Biochemist: The site on this putative bacterial DNA ligase-like protein mixes greasy helical side chains with lysines and arginines. How does a binder cover the hydrocarbon while accommodating the charges?

The target sequence: MALQEYNRKRDFRKTSEPKGKKAASNGELPLFVIQKHAASRLHYDVRIEHKGVLVSFAVPKEPSMSLSVKRLAIHVEDHPLDYAAFEGDIPEGEYGAGHVVIWDKGTYSYPGVSDRTEISKRVEHGIRKGHILVELHGVKLKGRFSFIKLKNDDQKGDNWLFFRTGMKMRMLLKCARLILLQ

The starting 73-residue minibinder: SAERERRARRNRRRLRRLADEYDYSPAQRARLRRLFDFINAIGPGEDFADVVFFLIRANGGDLDALMRYMEDL

Here is the predicted structure of the unmutated complex.
Amino acid sequence: MALQEYNRKRDFRKTSEPKGKKAASNGELPLFVIQKHAASRLHYDVRIEHKGVLVSFAVPKEPSMSLSVKRLAIHVEDHPLDYAAFEGDIPEGEYGAGHVVIWDKGTYSYPGVSDRTEISKRVEHGIRKGHILVELHGVKLKGRFSFIKLKNDDQKGDNWLFFRTGMKMRMLLKCARLILLQ
Amino acid sequence: SAERERRARRNRRRLRRLADEYDYSPAQRARLRRLFDFINAIGPGEDFADVVFFLIRANGGDLDALMRYMEDL
């Protein structure tokens, strides 16, 4: 179910990518990874561990710590947890042919929450509501980041925005809510 | 400054287009006008205007949905 699409797209006789199977994680915090994928079009695959798989987004432009940067993030099929360590070549003719390297890697939490079960509930709620809030603990990306789903009657694909949410931005958004209530 | 004035005019046009696109009521337009005044008072830092306009569209123009989303921050 969760990994059916991942497995369907690949010929594991030809690719060194791991087979799709769910795995339990034993870490205190769930994983995230960002993989730079030099395919026909360069992109970055942003993946977060959730319920035994990697919830995955294809991001055409390099993720940034800049508070002024927002990135398109296209929600794609879930990936197996073992994929978080994958680097290497995917052969021509295969889905996603090109070269993959890890660009960033770490764990994530939810702001103010470090319990894995509670983080999972917050992320699941965020997926349903179209707003995933995470605290990234990466080598390159650190701090609060948001995935915000774009509502679109005419738009194809499952498009989100991915960007860093600074303390000032969060405060300003809370003020905006109060203004709208008046 | 000239830059601040251009940003304010741009944001006013964007708000007008949103209100027309989603066919907002007079009450909803009044709420958005107050939000617009706040956006302009903040200035260019943090790209706040762009984030607010994106969030409105991400919620399909539904201001109540937007406020529920903002409550969860």

Structural biologist: It begins with its second, third and fourth helices against the target's helical stretch from K168 to L181. All structures and binding outcomes here are predictions, with no measurements behind them.

Biochemist: Binder R34, in helix 2, touches target Q182 and hydrogen-bonds to its backbone, while A58, in helix 3, has no steady contact. Is predicted binding enhanced by R34E/A58F?

Structural biologist: No, diminished, and no reliable pose emerges. Glutamate cannot donate that hydrogen bond, and phenylalanine may crowd the interface, but either mutation could be responsible. The starting design stays.

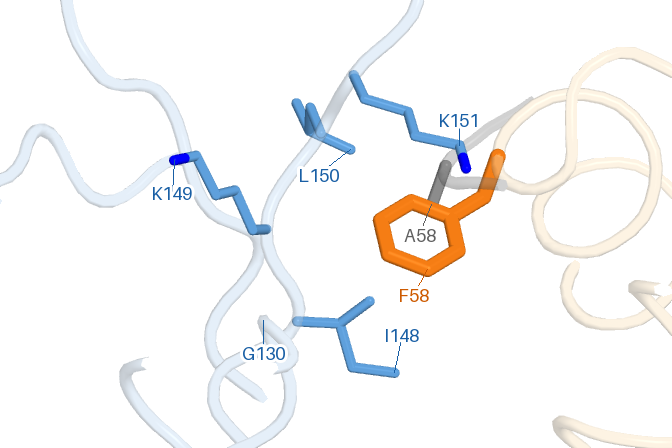
A58F near target I148, K149 and L150, with the old side chain gray, the new one orange and target residues blue. The close-ups each come from a single predicted structure, whose polar contacts are dashed; only those that persist from model to model count as bonds in the text.

Biochemist: Binder L35, in helix 2, rests on target A176 and L180; N59, in helix 3, has no regular partner. How does L35V/N59L affect the computed favourability of binding?

Structural biologist: It goes up, and both mutations carry forward. V35 meets I179 and L180, and L59 reaches I148 on a target strand. Binder F54 picks up F163, and Y69 switches its hydrogen bond from H131 to S146, though R34 loses its bond. Broader hydrophobic coverage of the strands may explain the gain, but I can't apportion credit.

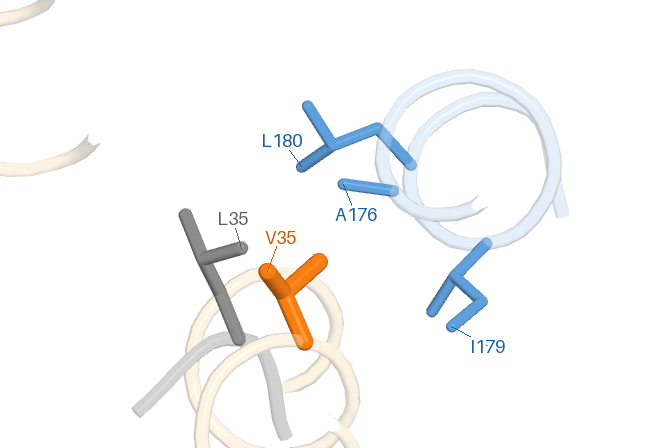
L35V beside target A176, I179 and L180.

Biochemist: Binder R31, in helix 2, lies against target L180. The terminal L73 nestles among L133, R170 and L173, its backbone bonded to R144. Would dropping R31Y/L73M mean missing a better predicted binder?

Structural biologist: No, predicted binding falls steeply against the best design so far, with no dependable pose. Both mutations reshape side chains that cover target leucines, so either might spoil the fit.

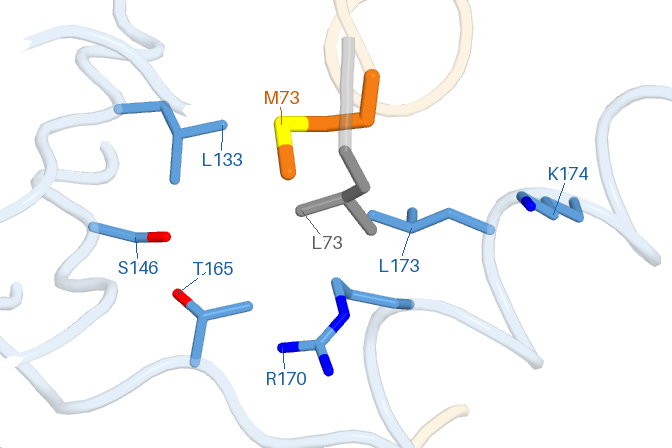
L73M among target L133, R170 and L173.

Biochemist: Binder P44, at the start of helix 3, makes no lasting contact. Does P44E reduce predicted affinity?

Structural biologist: No, it seems to increase, so P44E joins the best design so far. E44 lies against target K168 and forms a salt bridge, probably the source of the gain. Binder R34 also recovers its bond to Q182, V51 touches L173, and Y69 reaches L133.

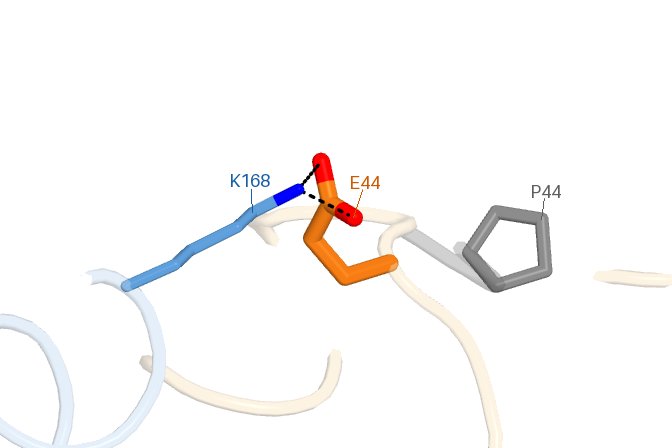
P44E next to target K168.

Biochemist: Binder F38, in helix 2, covers target C175 and I179. Y69, in helix 4, lies across H131, L133, S146 and I148, hydrogen-bonding to S146. In the model, does F38Q/Y69I tighten or loosen the complex?

Structural biologist: It loosens it greatly, leaving the pose uncertain, so neither is kept. Glutamine is a polar cover for a greasy patch, and isoleucine lacks tyrosine's reach and hydroxyl. Either loss could matter.

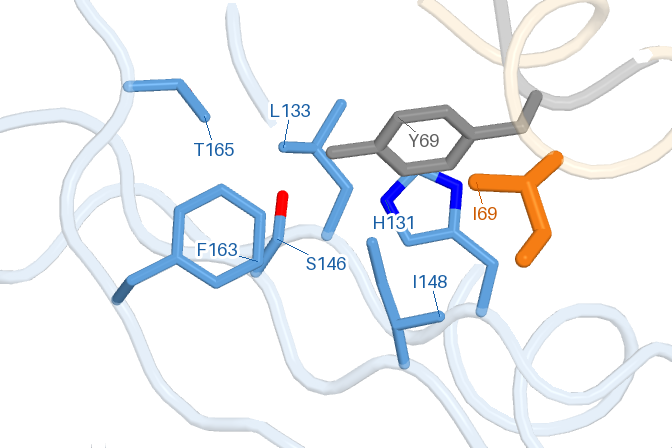
Y69I facing target H131, L133, S146 and I148.

Biochemist: Binder L55, in helix 3, contacts target L173, and E71, in helix 4, forms a salt bridge with R177. Is predicted binding enhanced by L55I/E71W?

Structural biologist: No, sharply diminished, without a credible pose. Isoleucine branches nearer the backbone and may fit L173 poorly, while tryptophan replaces a charge with a bulky ring. Their effects can't be separated.

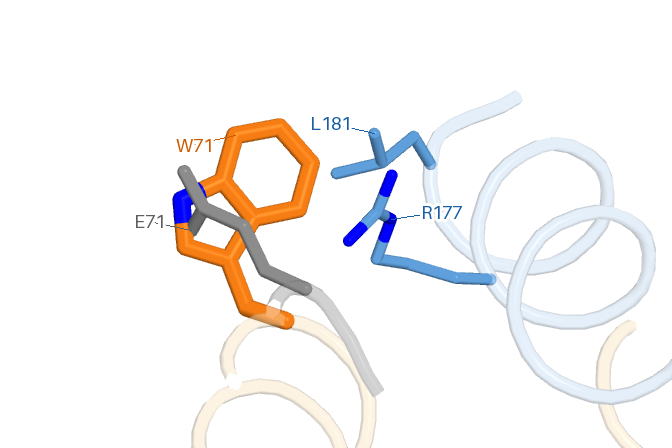
E71W near target R177 and L181.

Biochemist: In the best design so far, binder L73 still sits among target L133, R170 and L173, its backbone now bonded to K174. How does L73M alone affect the computed favourability of binding?

Structural biologist: It goes down, so leucine stays. M73 keeps R170, touches T165 and bonds to R144 through its backbone, but leaves L133 and L173. Binder Y69 also loses L133. Branched leucine probably fills this hollow better than a linear, flexible chain.

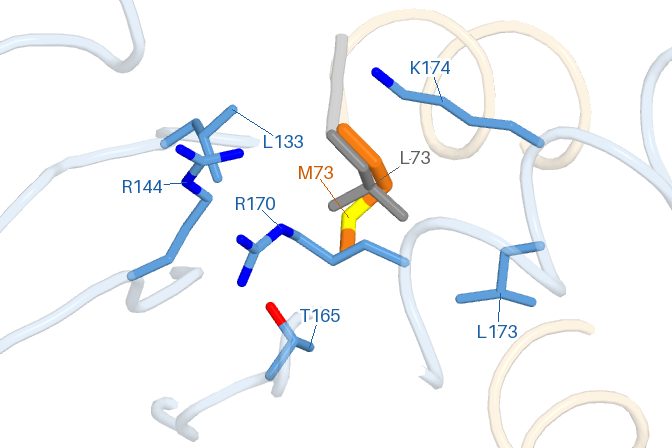
L73M with target L133, R144, T165, R170 and L173.

Biochemist: Binder R31 rests on target L180 and bonds to its backbone; D72, in helix 4, only grazes Y110 and L133. If I leave out R31Q/D72N, do I miss a better predicted binder?

Structural biologist: No, predicted binding declines. Q31 keeps the hydrogen bond but loses the packing, N72 remains peripheral, and binder Y69 slips off L133. Arginine's longer chain may cover L180 better, though removing the aspartate's charge could also contribute.

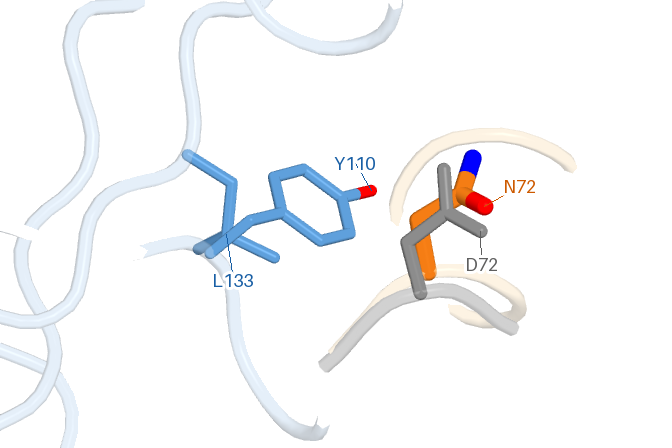
D72N near target Y110 and L133.

Biochemist: Binder M67, in helix 4, touches target R177, L180 and L181, with a backbone hydrogen bond to R177. Does M67A reduce predicted affinity?

Structural biologist: Yes, it seems to decrease, so methionine stays. A67 retains the backbone bond and L181 but no longer packs against R177 or L180. Binder E44 and Y69 also lose packing on K168 and L133, respectively. A methyl group is probably too small to cover this surface.

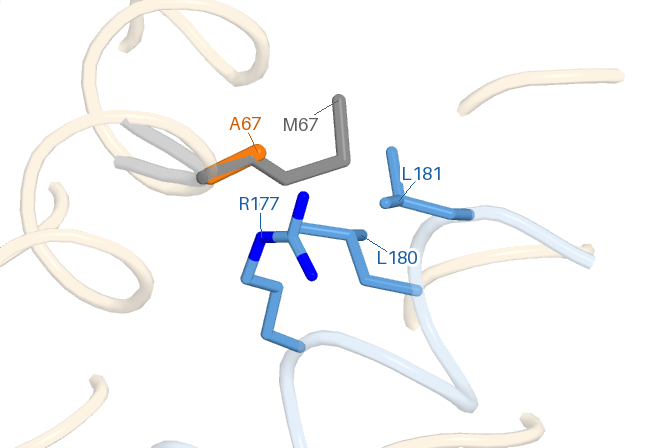
M67A opposite target R177, L180 and L181.

Biochemist: Binder A58 now just brushes target I148, K149 and L150, and L73 occupies its hollow by L133 and L173. Does A58E/L73F tighten or loosen the modelled complex?

Structural biologist: It loosens it severely, and no trustworthy pose remains. Glutamate may be awkward beside those aliphatic residues, or phenylalanine too large for the hollow.

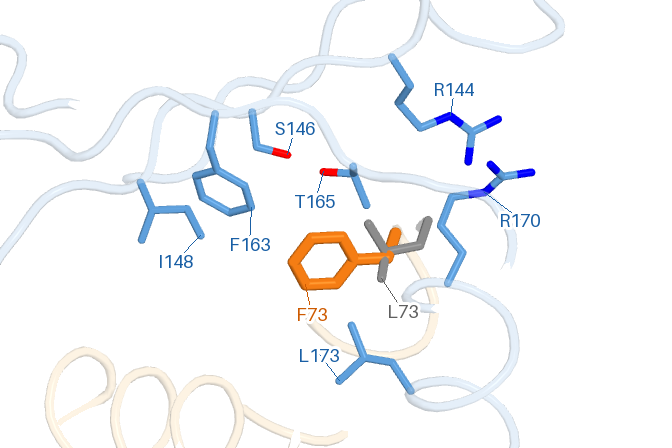
L73F surrounded by target S146, F163, T165, R170 and L173.

Biochemist: Binder F54, in helix 3, lies against target K70, L161 and F163, a turn from the lightly contacting A58. Is predicted binding enhanced by F54R/A58N?

Structural biologist: No, greatly diminished, with the placement unresolved. Arginine would bring positive charge to a hydrophobic patch beside a lysine, a plausible penalty. Still, every replacement of A58 has come in a losing pair, so asparagine may share the blame.

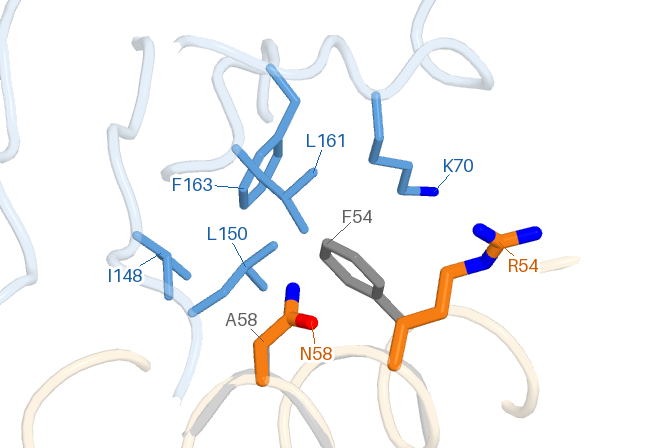
F54R/A58N laid onto the earlier design's pose, near target K70, I148, L150, L161 and F163.

Biochemist: Binder F48, in helix 3, sits against target M169, L172 and L173. How does F48Y affect the computed favourability of binding?

Structural biologist: It drops a long way, so phenylalanine stays. Y48 keeps M169 and L172 but trades L173 for K168. Binder V51 loses L173 too, Y69 loses L133, and R34 loses its bond to Q182, despite some new packing from helix 2. The hydroxyl probably suits this greasy patch poorly and displaces the ring.

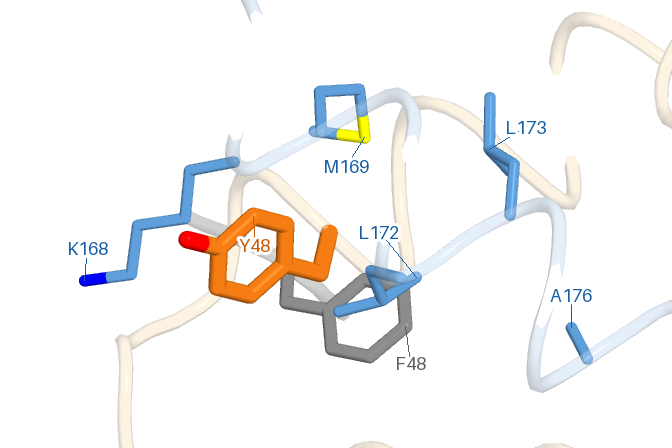
F48Y against target K168, M169, L172 and L173.

Biochemist: Binder I42, in the loop after helix 2, touches target L172, while L73 contacts L133, R170 and L173. Would skipping I42K/L73Q cost me a better predicted binder?

Structural biologist: No, predicted binding weakens. K42 hardly reaches L172. Q73 keeps L173 and bonds to R144 through its backbone, but gives up L133 and R170. Both mutations put polar groups where hydrocarbon was packed, which likely costs contact at either site.

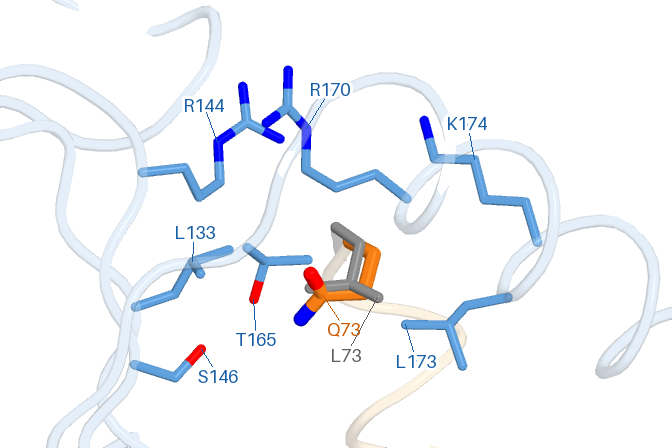
L73Q near target L133, R144, R170 and L173.

Biochemist: Again from the best design so far, binder I42 rests on target L172 and L59 on I148. Does I42R/L59Q reduce predicted affinity?

Structural biologist: Yes, apparently by a lot, and the model offers no convincing pose. Each mutation makes a hydrophobic contact more polar, and R42 adds positive charge toward an already basic helix. Neither is tested alone.

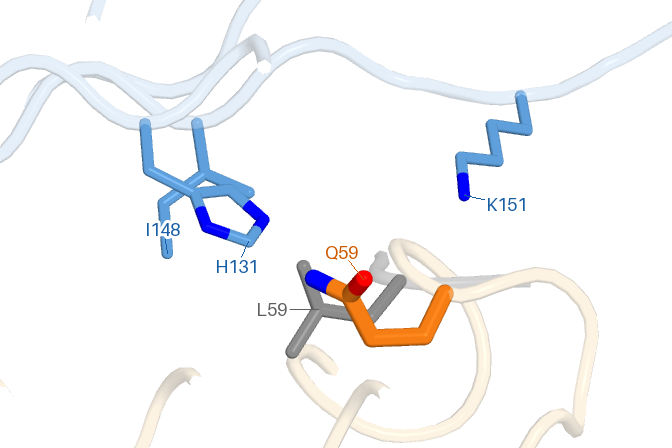
L59Q beside target H131, I148 and K151.

Biochemist: Binder V51, in helix 3, touches target M169 and L173, and E71 has its salt bridge with R177. In the model, does V51E/E71Q tighten or loosen the complex?

Structural biologist: It tightens it substantially, and both mutations are kept. E51 leaves L173 but retains M169 and forms a salt bridge with target K70. Q71 still lies against R177, without the ionic pairing. Reaching K70 is an attractive explanation, although neither mutation is isolated.

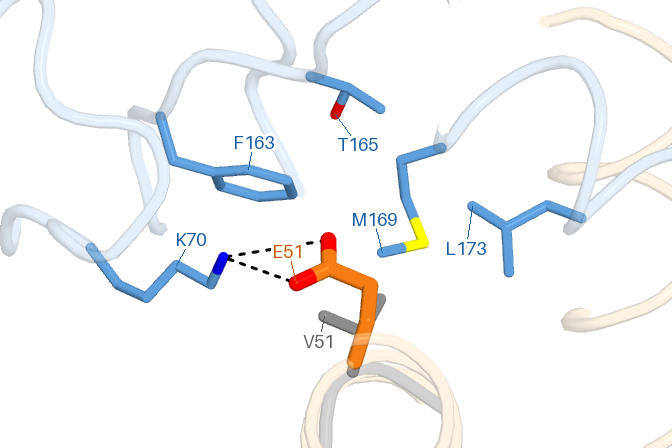
V51E with target K70, M169 and L173.

Biochemist: Which design comes out best overall?

Structural biologist: That one, carrying L35V/P44E/V51E/N59L/E71Q. Its interface is confidently modelled, and it is predicted to bind far better than the starting design.

Its sequence: SAERERRARRNRRRLRRLADEYDYSPAQRARLRRVFDFINAIGEGEDFADEVFFLIRALGGDLDALMRYMQDL

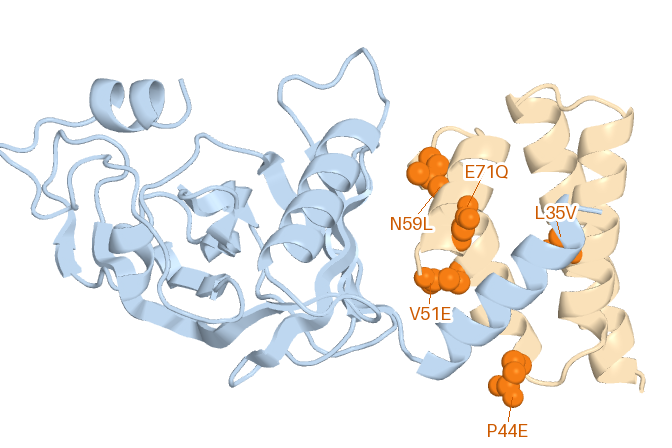
The whole final complex, target pale blue and binder pale orange, with side chains that differ from the start as orange spheres.

Biochemist: So what does this target want from a binder?

Structural biologist: The predictions favor a well-fitted hydrophobic core with acidic partners for nearby lysines. Single mutations give the clearest support: phenylalanine at binder position 48 against target M169, L172 and L173, methionine at 67 over L180 and L181, leucine at 73 between L133 and L173, and glutamate at 44 beside K168.

Paired mutations suggest, less certainly, keeping binder V35, F38, I42 and L55 on the target's helical stretch, F54, L59 and Y69 on its strands, and R31 and R34 bonded to its terminal backbone. They also favor E51 reaching target K70, while position 71 can do without its charge.

The models argue against adding a hydroxyl at binder position 48, shortening 67 or reshaping 73, and more tentatively against enlarging A58. Polar replacements at hydrophobic contacts generally fare poorly in these predictions; the exception, E51, has an opposite charge within reach.